# A nanobody at the surface of a GNAT family acetyltransferase

The target was a GNAT family N-acetyltransferase from Carnobacteriaceae, and the binder a nanobody of 118 residues.

Target sequence: MEFVKKGNSFVYEVDGQLLGEITYAFVKDNVIDVNHTYVSETLRGQGIAKKLVDTVVAYAKEEQLKIIPTCPYVVALFEKDDVYQEIMFKQ

Starting nanobody: EVQLQASGGGLVQPGGSLRLSCAASGIVSNIVSMSWYRQAPGKQREVVATIYYRGIIIYQDSVEGRFTISRDMAKNTVYLQMNSLKPEDTAVYFCNARLFDPNGEQYWGQGTQVTVSS

This is the structural model for those sequences.
């Protein structure tokens, strides 16, 4: 499954149809607000949302960014799984 | 579904202070962040300060140390205390509220003019 970076989003498209997306915005030079996660109903239950999050987390690690989670899925995932604590922006 | 009422703008001399207020009403439980933006003549609207649902605060570099954003949770009101004002702070200031996904909705207050005379 390939996620393509389009601007400040990572997207999954099949036959021109958007099926998954995660979006962020810079709020400081080294801090991104991960503010949008979409997964098509046809793909729900396949772990696509977590794969999108892991993609943006890997990107943030590569670019030496920290994350403020603001969409509900990312907030819940970061609260549930301690592996994401290192990438979270701390005041 | 969210209404924002901004106030507190005015005319002030360089080095002076102003305090902006933004009261949120309506369905406010889904607000993820509240921000102050400003737009100077001939420039794009830019974010000045943001306060997030867990109390994280982000300032634009040019105002950090001079401006303070704060929140009164009981009144659903966000304030921007602007100290040491400079002519380059002259702009229309806008309050913004952003909601949690899935809608990603943003709501804007009416602008309030801040003018710092040189």
């Amino acid at each position: 499954m390939e996620f393509v970076k389009k601007g400040n989003s990572f997207v999954y498209e099949v036959d021109g149809q958007l099926l998954g997306e995660i979006t962020y915005a810079f709020v400081k030079d080294n801090v991104i607000d991960v503010n949008h996660t979409y997964v098509s109903e046809t793909l729900r239950g396949q772990g696509i949302a977590k794969k999108l999050v892991d993609t943006v987390v890997a990107y943030a690690k590569e670019e030496q960014l920290k994350i403020i989670p603001t969409c509900p899925y990312v907030v819940a995932l970061f609260e549930k799984d301690d592996v994401y604590q290192e990438i979270m922006f701390k005041q | 579904e969210v209404q924002l009422q901004a106030s507190g703008g005015g005319l002030v001399q360089p080095g002076g202070s102003l305090r902006l207020s933004c009261a949120a009403s309506g369905i406010v439980s889904n607000i993820v962040s509240m921000s102050w933006y400003r737009q100077a003549p001939g420039k794009q609207r830019e974010v000045v300060a943001t306060i997030y649902y867990r109390g994280i605060i982000i300032y634009q570099d040019s105002v950090e140390g001079r401006f303070t954003i704060s929140r009164d949770m009981a009144k659903n009101t966000v304030y921007l205390q602007m100290n040491s004002l400079k002519p380059e702070d002259t702009a229309v200031y806008f309050c913004n509220a952003r909601l949690f996904d899935p809608n990603g909705e943003q709501y804007w207050g009416q602008g309030t003019q801040v003018t710092v005379s040189s």

Numbering runs sequentially along each chain, without an antibody scheme. Every structure and every effect on binding described here came from computation, not experiment.

The starting design sat mainly on its CDR2 loop. There Y52, I56 and I58 lay against a largely nonpolar patch formed by target V27, I68 and F89, while Y53 hydrogen-bonded to the backbone of target P69. V32 in CDR1 and F100 in CDR3 rested on target T70. Salt bridges joined binder R54 to target E79, R98 to target D33, and framework E64 to target K28. Each step below modified the running best, initially this design.

## The polar contacts of CDR2 and CDR3

The first step was Y52F+Y59F, both in CDR2. Y52 had hydrogen-bonded to target D33 and packed against D33, I68 and T70, whereas Y59 only grazed target K28. The pair brought a large decline in predicted binding and was dropped. No reliable pose emerged, so the effects of the two missing hydroxyls could not be separated.

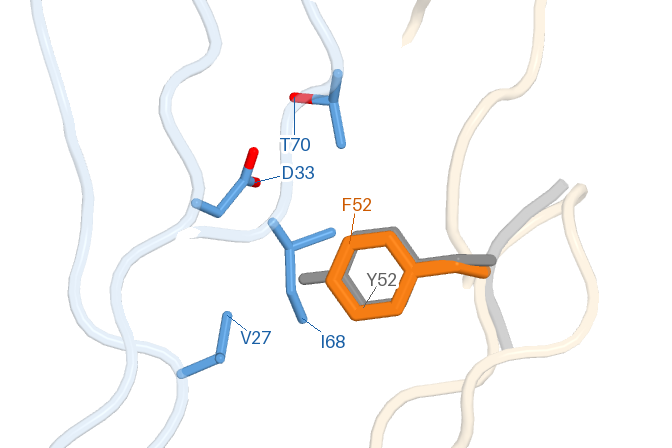
Y52F near target V27, D33, I68 and T70, with the old side chain gray, the new one orange and target residues blue. These views use one predicted model apiece and draw its polar contacts as dashes; the discussion ignores those that don't recur across predictions.

R54K+R98N replaced the arginines paired with target E79 and D33, the second of which also hydrogen-bonded to target T70. Judged against the running best, it conferred greatly diminished binding in the model. The complex could not be placed with confidence. Asparagine, short and neutral, plausibly failed to stand in for R98.

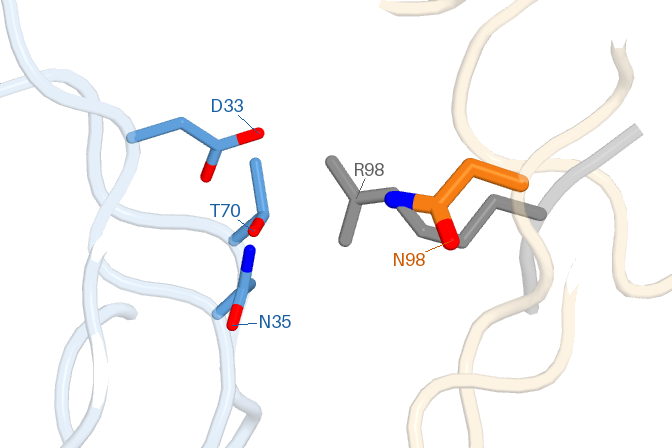
R98N beside target D33, N35 and T70.

R54H+D101S changed the partner of target E79 and a CDR3 aspartate that brushed target P72. Placed in the running best, it shifted predicted binding favorably and was carried forward. H54 lightly touched target I68, P69 and M88, S101 brushed target N35 and P72, and Y52 stopped packing on target D33. These contacts did not explain the gain, but the bridge to E79 appeared dispensable.

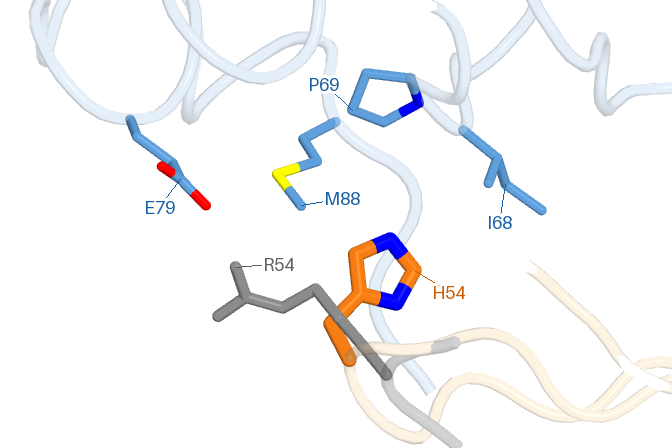
R54H among target I68, P69, E79 and M88.

I56H+R98Y altered the isoleucine on target F89 and the arginine holding target D33 and T70. It came out far behind the running best in the prediction, with no dependable pose. Losing the charge pair or putting a polar ring against F89 could each have been responsible.

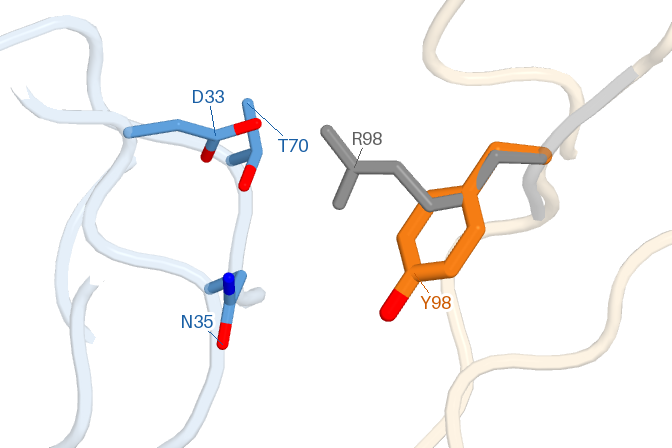
R98Y, laid onto the earlier design's pose, with target D33, N35 and T70.

## Along the length of CDR2

H54Y+Y59D replaced the histidine near target I68, P69 and M88, and a tyrosine whose backbone now hydrogen-bonded to target K28. As a result, predicted affinity decreased. Y54 bonded to the backbone of target P69 and D59 kept the bond to K28. However, Y53 lost the packing it had acquired on target V75, and the E64 salt bridge disappeared, perhaps outweighing the new bond.

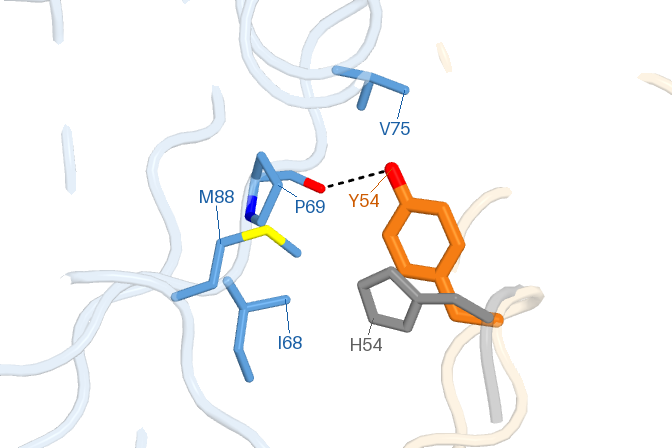
H54Y with target I68, P69, V75 and M88.

I57Y stood alone, at a residue whose backbone hydrogen-bonded to Q91, the target's C-terminal residue. The computed interface was better than that of the running best, and the substitution was kept. Tyrosine preserved the bond and also packed on Q91, its broad ring probably covering surface that isoleucine had left open.

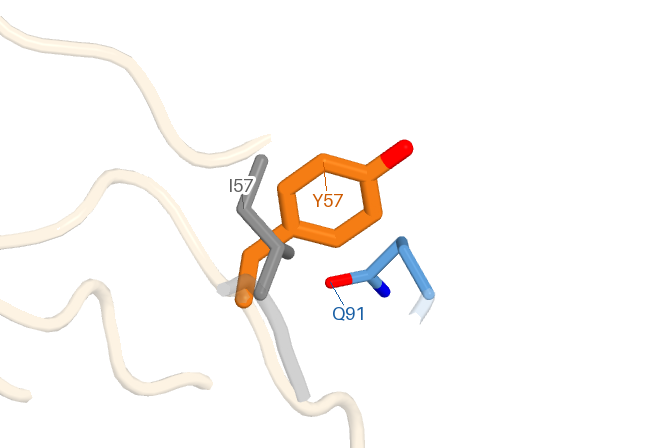
I57Y beside target Q91.

## The surface around target D33 and T70

V32K+P102Y changed the valine on target T70 and a CDR3 proline with a backbone hydrogen bond to target H36. Introducing them produced a steep decline in modelled binding. K32 stayed on T70 and formed a salt bridge with target D33, while Y102 packed on H36 without the bond. CDR2 contacts rearranged, with Y53 leaving target V75 and Y57 losing its bond to target Q91. The added charge pair may have come at the cost of the overall fit.

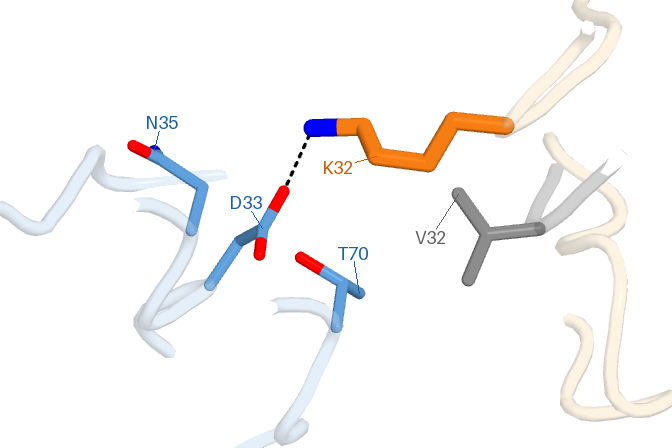
V32K with target D33, N35 and T70.

Y57H+F100S exchanged the ring on target Q91 and the phenylalanine that by now lay on target V75. Against the running best, predicted binding was much diminished. H57 added a hydrogen bond to Q91, but S100 touched target P72 in place of V75, and R98 lost its bond to target T70. Serine may have been too small and polar for this nonpolar spot.

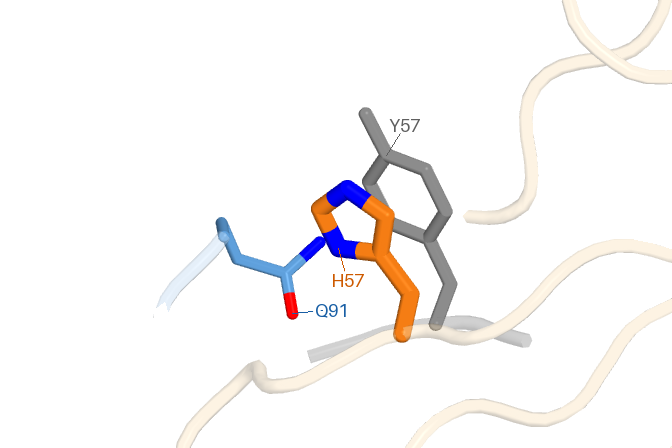
Y57H beside target Q91.

R98D+S101L replaced the arginine bound to target D33 and T70 and the serine skimming target N35 and P72. It shifted computed binding very unfavorably. D98 made no lasting contact, and L101 merely brushed target N35 and H36. F100 also left target V75, and P102 lost its bond to H36. A carboxylate facing D33 would be expected to repel it, and all three replacements of R98 had now fared badly, though none was tried alone.

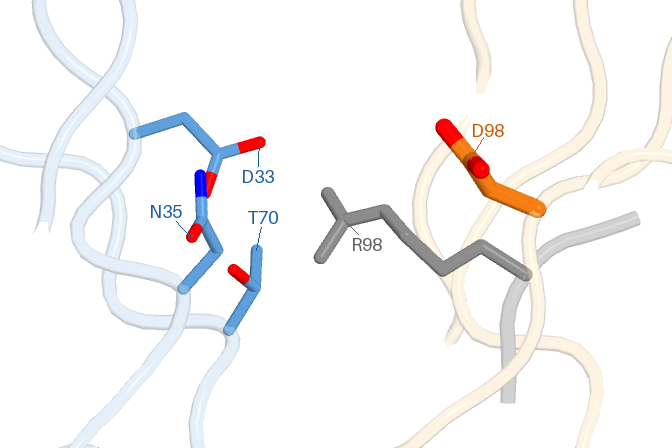
R98D with target D33, N35 and T70.

S33A+F100L combined a CDR1 serine that had no stable target contact with the phenylalanine on target V75. The variant was predicted to come out ahead and became the running best. Binder A33 remained out of contact, while L100 packed on target C71, P72 and V75. Branched leucine seemed to suit that nonpolar corner better than a flat ring, although alanine might have helped indirectly.

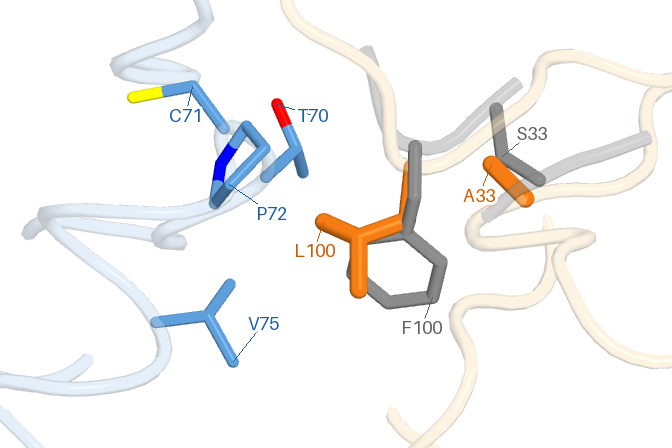
F100L and S33A, shown with target T70, C71, P72 and V75.

## The aromatic residues and their neighbors

Y52F was next tried alone, at a ring that packed on target I68 and T70. Predicted affinity decreased, though F52 retained both contacts. The hydroxyl therefore seemed to matter, perhaps through the nearby target D33. It had bonded there in the starting design but not steadily in the running best, so that explanation remained tentative.

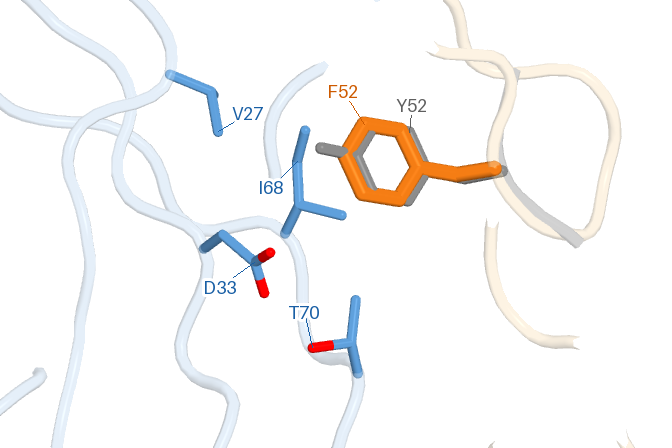
Y52F with target V27, D33, I68 and T70.

Y52W+P102M changed the same tyrosine and the proline bonded to target H36. The computed interface was far worse than that of the running best. W52 hydrogen-bonded to target D33 and packed on target V27 and I68, but left T70, and M102 only skimmed target H36 and P72. Y53 slipped off target V75 and I58 off I68. The bulkier ring may have displaced its neighbors, or CDR3 may have needed proline's rigidity.

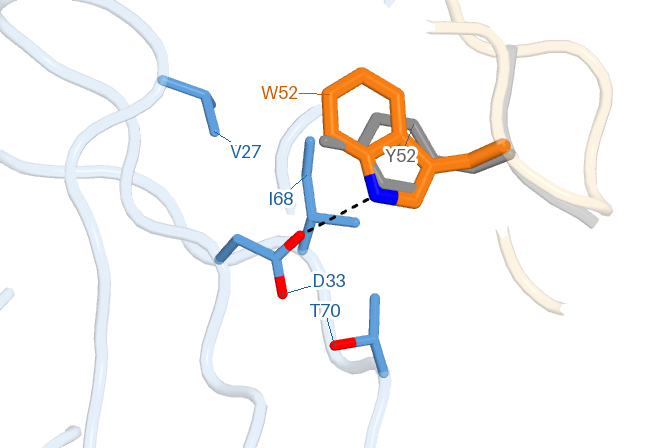
Y52W with target V27, D33, I68 and T70.

Y59F+S101K altered the tyrosine whose backbone held target K28 and the serine grazing target P72. What followed was a large decline in predicted binding. F59 and K101 made the same contacts as their predecessors, leaving the loss unexplained.

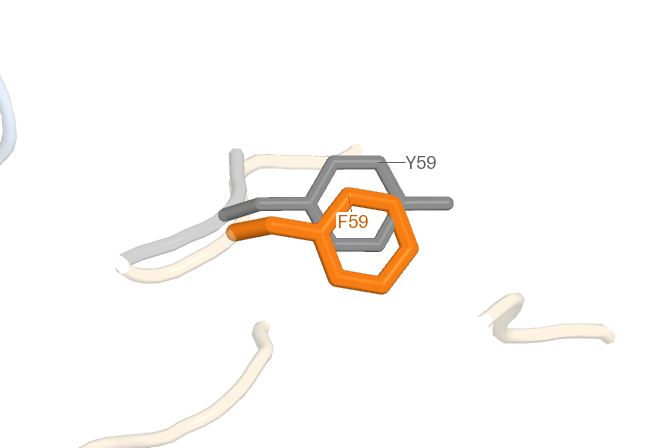
Y59F, with no target residue close enough to be drawn.

Y53S+Y59K replaced the tyrosines that packed on target V75 and bonded to target K28. Judged against the running best, it gave sharply diminished binding in the model. S53 had no persistent contact, and K59 kept the backbone bond while the bridge from E64 to K28 was lost. Serine was presumably too short to reach V75. Both charged residues tried at position 59 had now coincided with loss of that bridge.

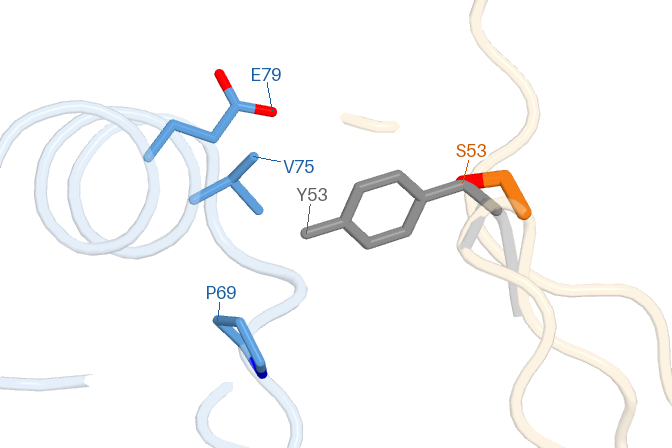
Y53S with target P69, V75 and E79.

## CDR3 at target P72 and the flanking contacts

Y57I+L100F restored two starting residues, replacing the tyrosine on target Q91 and the leucine on target C71, P72 and V75. Predicted binding shifted very unfavorably. I57 kept only its backbone bond and F100 touched only V75. Y52 regained its bond to target D33 and I56 reached Q91, but these apparently did not make up for the lost packing.

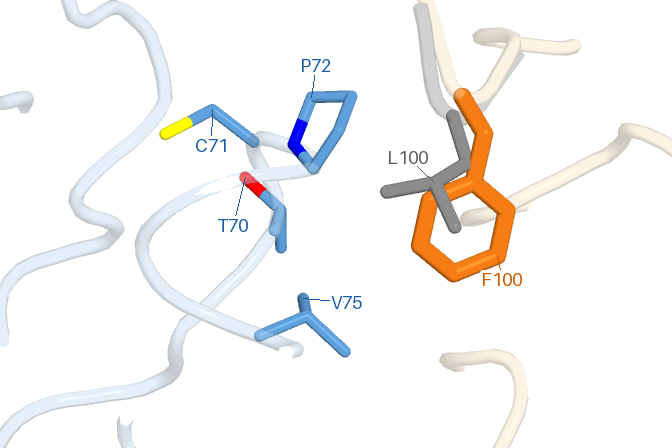
L100F with target T70, C71, P72 and V75.

L100F+S101D changed that leucine again, along with the serine at the edge of target P72. In the prediction it came out behind the running best. F100 packed on target T70, P72 and V75 but missed C71, and D101 only brushed P72. Both returns to phenylalanine had lost C71, consistent with a preference for leucine.

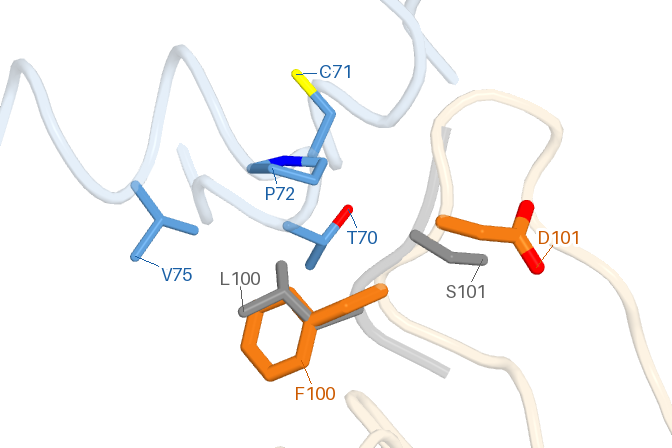
L100F and S101D with target T70, C71, P72 and V75.

V32N+Y52K replaced the valine on target T70 and the tyrosine on target I68 and T70. Computed affinity decreased greatly, and no trustworthy pose was found. Polar side chains at both positions probably removed too much nonpolar packing.

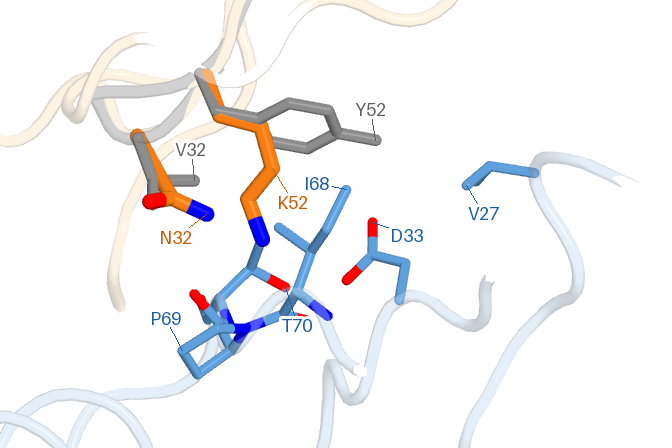
Y52K and V32N, laid onto the earlier design's pose, with target V27, D33, I68, P69 and T70.

Y59I+S101F changed the tyrosine bonded to target K28 and the serine that scarcely met target P72. The modelled interface was better than that of the running best, and both were carried forward. I59 kept the backbone bond and F101 packed on P72, although L100 left target V75. Binder Q60 gained a hydrogen bond to the backbone of target V27, and N103 bonded to the backbone of target T70 and packed on C71. Aromatic rings pack well against proline, which offered one explanation, but neither substitution was isolated.

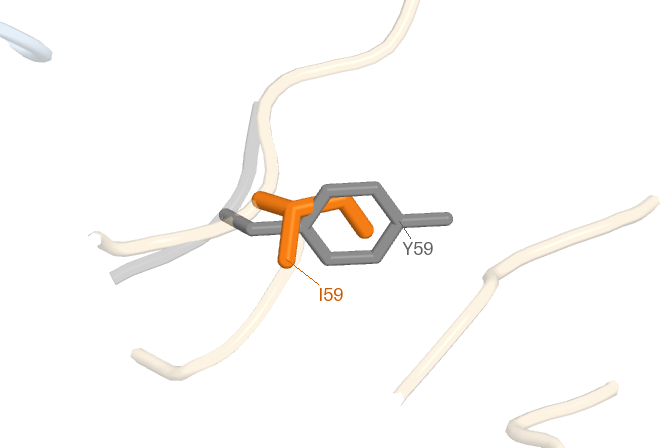
Y59I, with no target residue near enough to be drawn.

I56F+F101L replaced the isoleucine on target F89 and the ring on target P72. Introducing the pair brought a large decline in predicted binding. F56 spread over target F89, K90 and Q91, and L100 regained target V75. L101, however, only grazed P72, and N103 lost its contacts with target T70, C71 and P72. The ring at 101 may have helped to seat this part of CDR3.

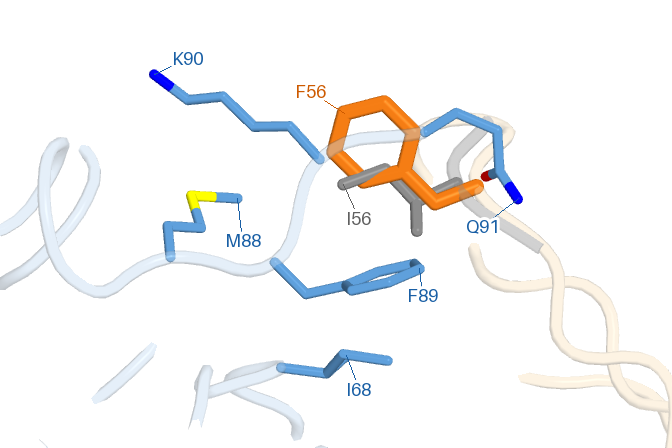
I56F with target I68, M88, F89, K90 and Q91.

## The interface as a whole

The best design overall carried S33A+R54H+I57Y+Y59I+F100L+D101F. It had a confidently modelled interface and was predicted to bind far better than the start.

Final nanobody: EVQLQASGGGLVQPGGSLRLSCAASGIVSNIVAMSWYRQAPGKQREVVATIYYHGIYIIQDSVEGRFTISRDMAKNTVYLQMNSLKPEDTAVYFCNARLLFPNGEQYWGQGTQVTVSS

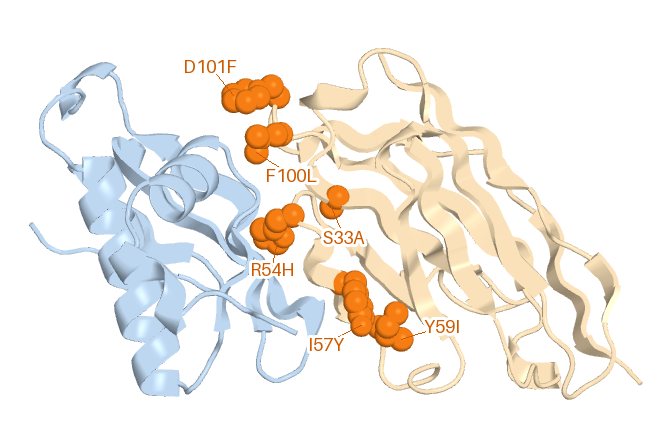
The whole final complex, with the target pale blue, the binder pale orange and side chains that differ from the start as orange spheres.

The predictions favored a largely nonpolar CDR2 face: tyrosine with its hydroxyl at 52 against target I68 and T70, Y53 on target V75, H54 on target M88, and I56 and I58 over target F89 and its neighbors. Tyrosine at 57 added packing to a backbone bond with target Q91. Position 59 bound through its backbone and did best as isoleucine, beside the framework salt bridges from D61 and E64 to target K28.

Around target T70, they favored compact V32 and arginine at 98, which paired with target D33. Target C71 and P72 were best met by leucine at 100 and phenylalanine at 101, supported by N103, with proline retained at 102.

They disfavored replacing R98 or Y52, shrinking 53 or 100 to serine, and placing a charge at 32 or 59, though most of this evidence came from paired substitutions. New hydrogen bonds and salt bridges did not rescue variants that lost packing elsewhere. What the predictions rewarded was closer coverage of the target's surface, with the charge pairs at target D33 and K28 left intact.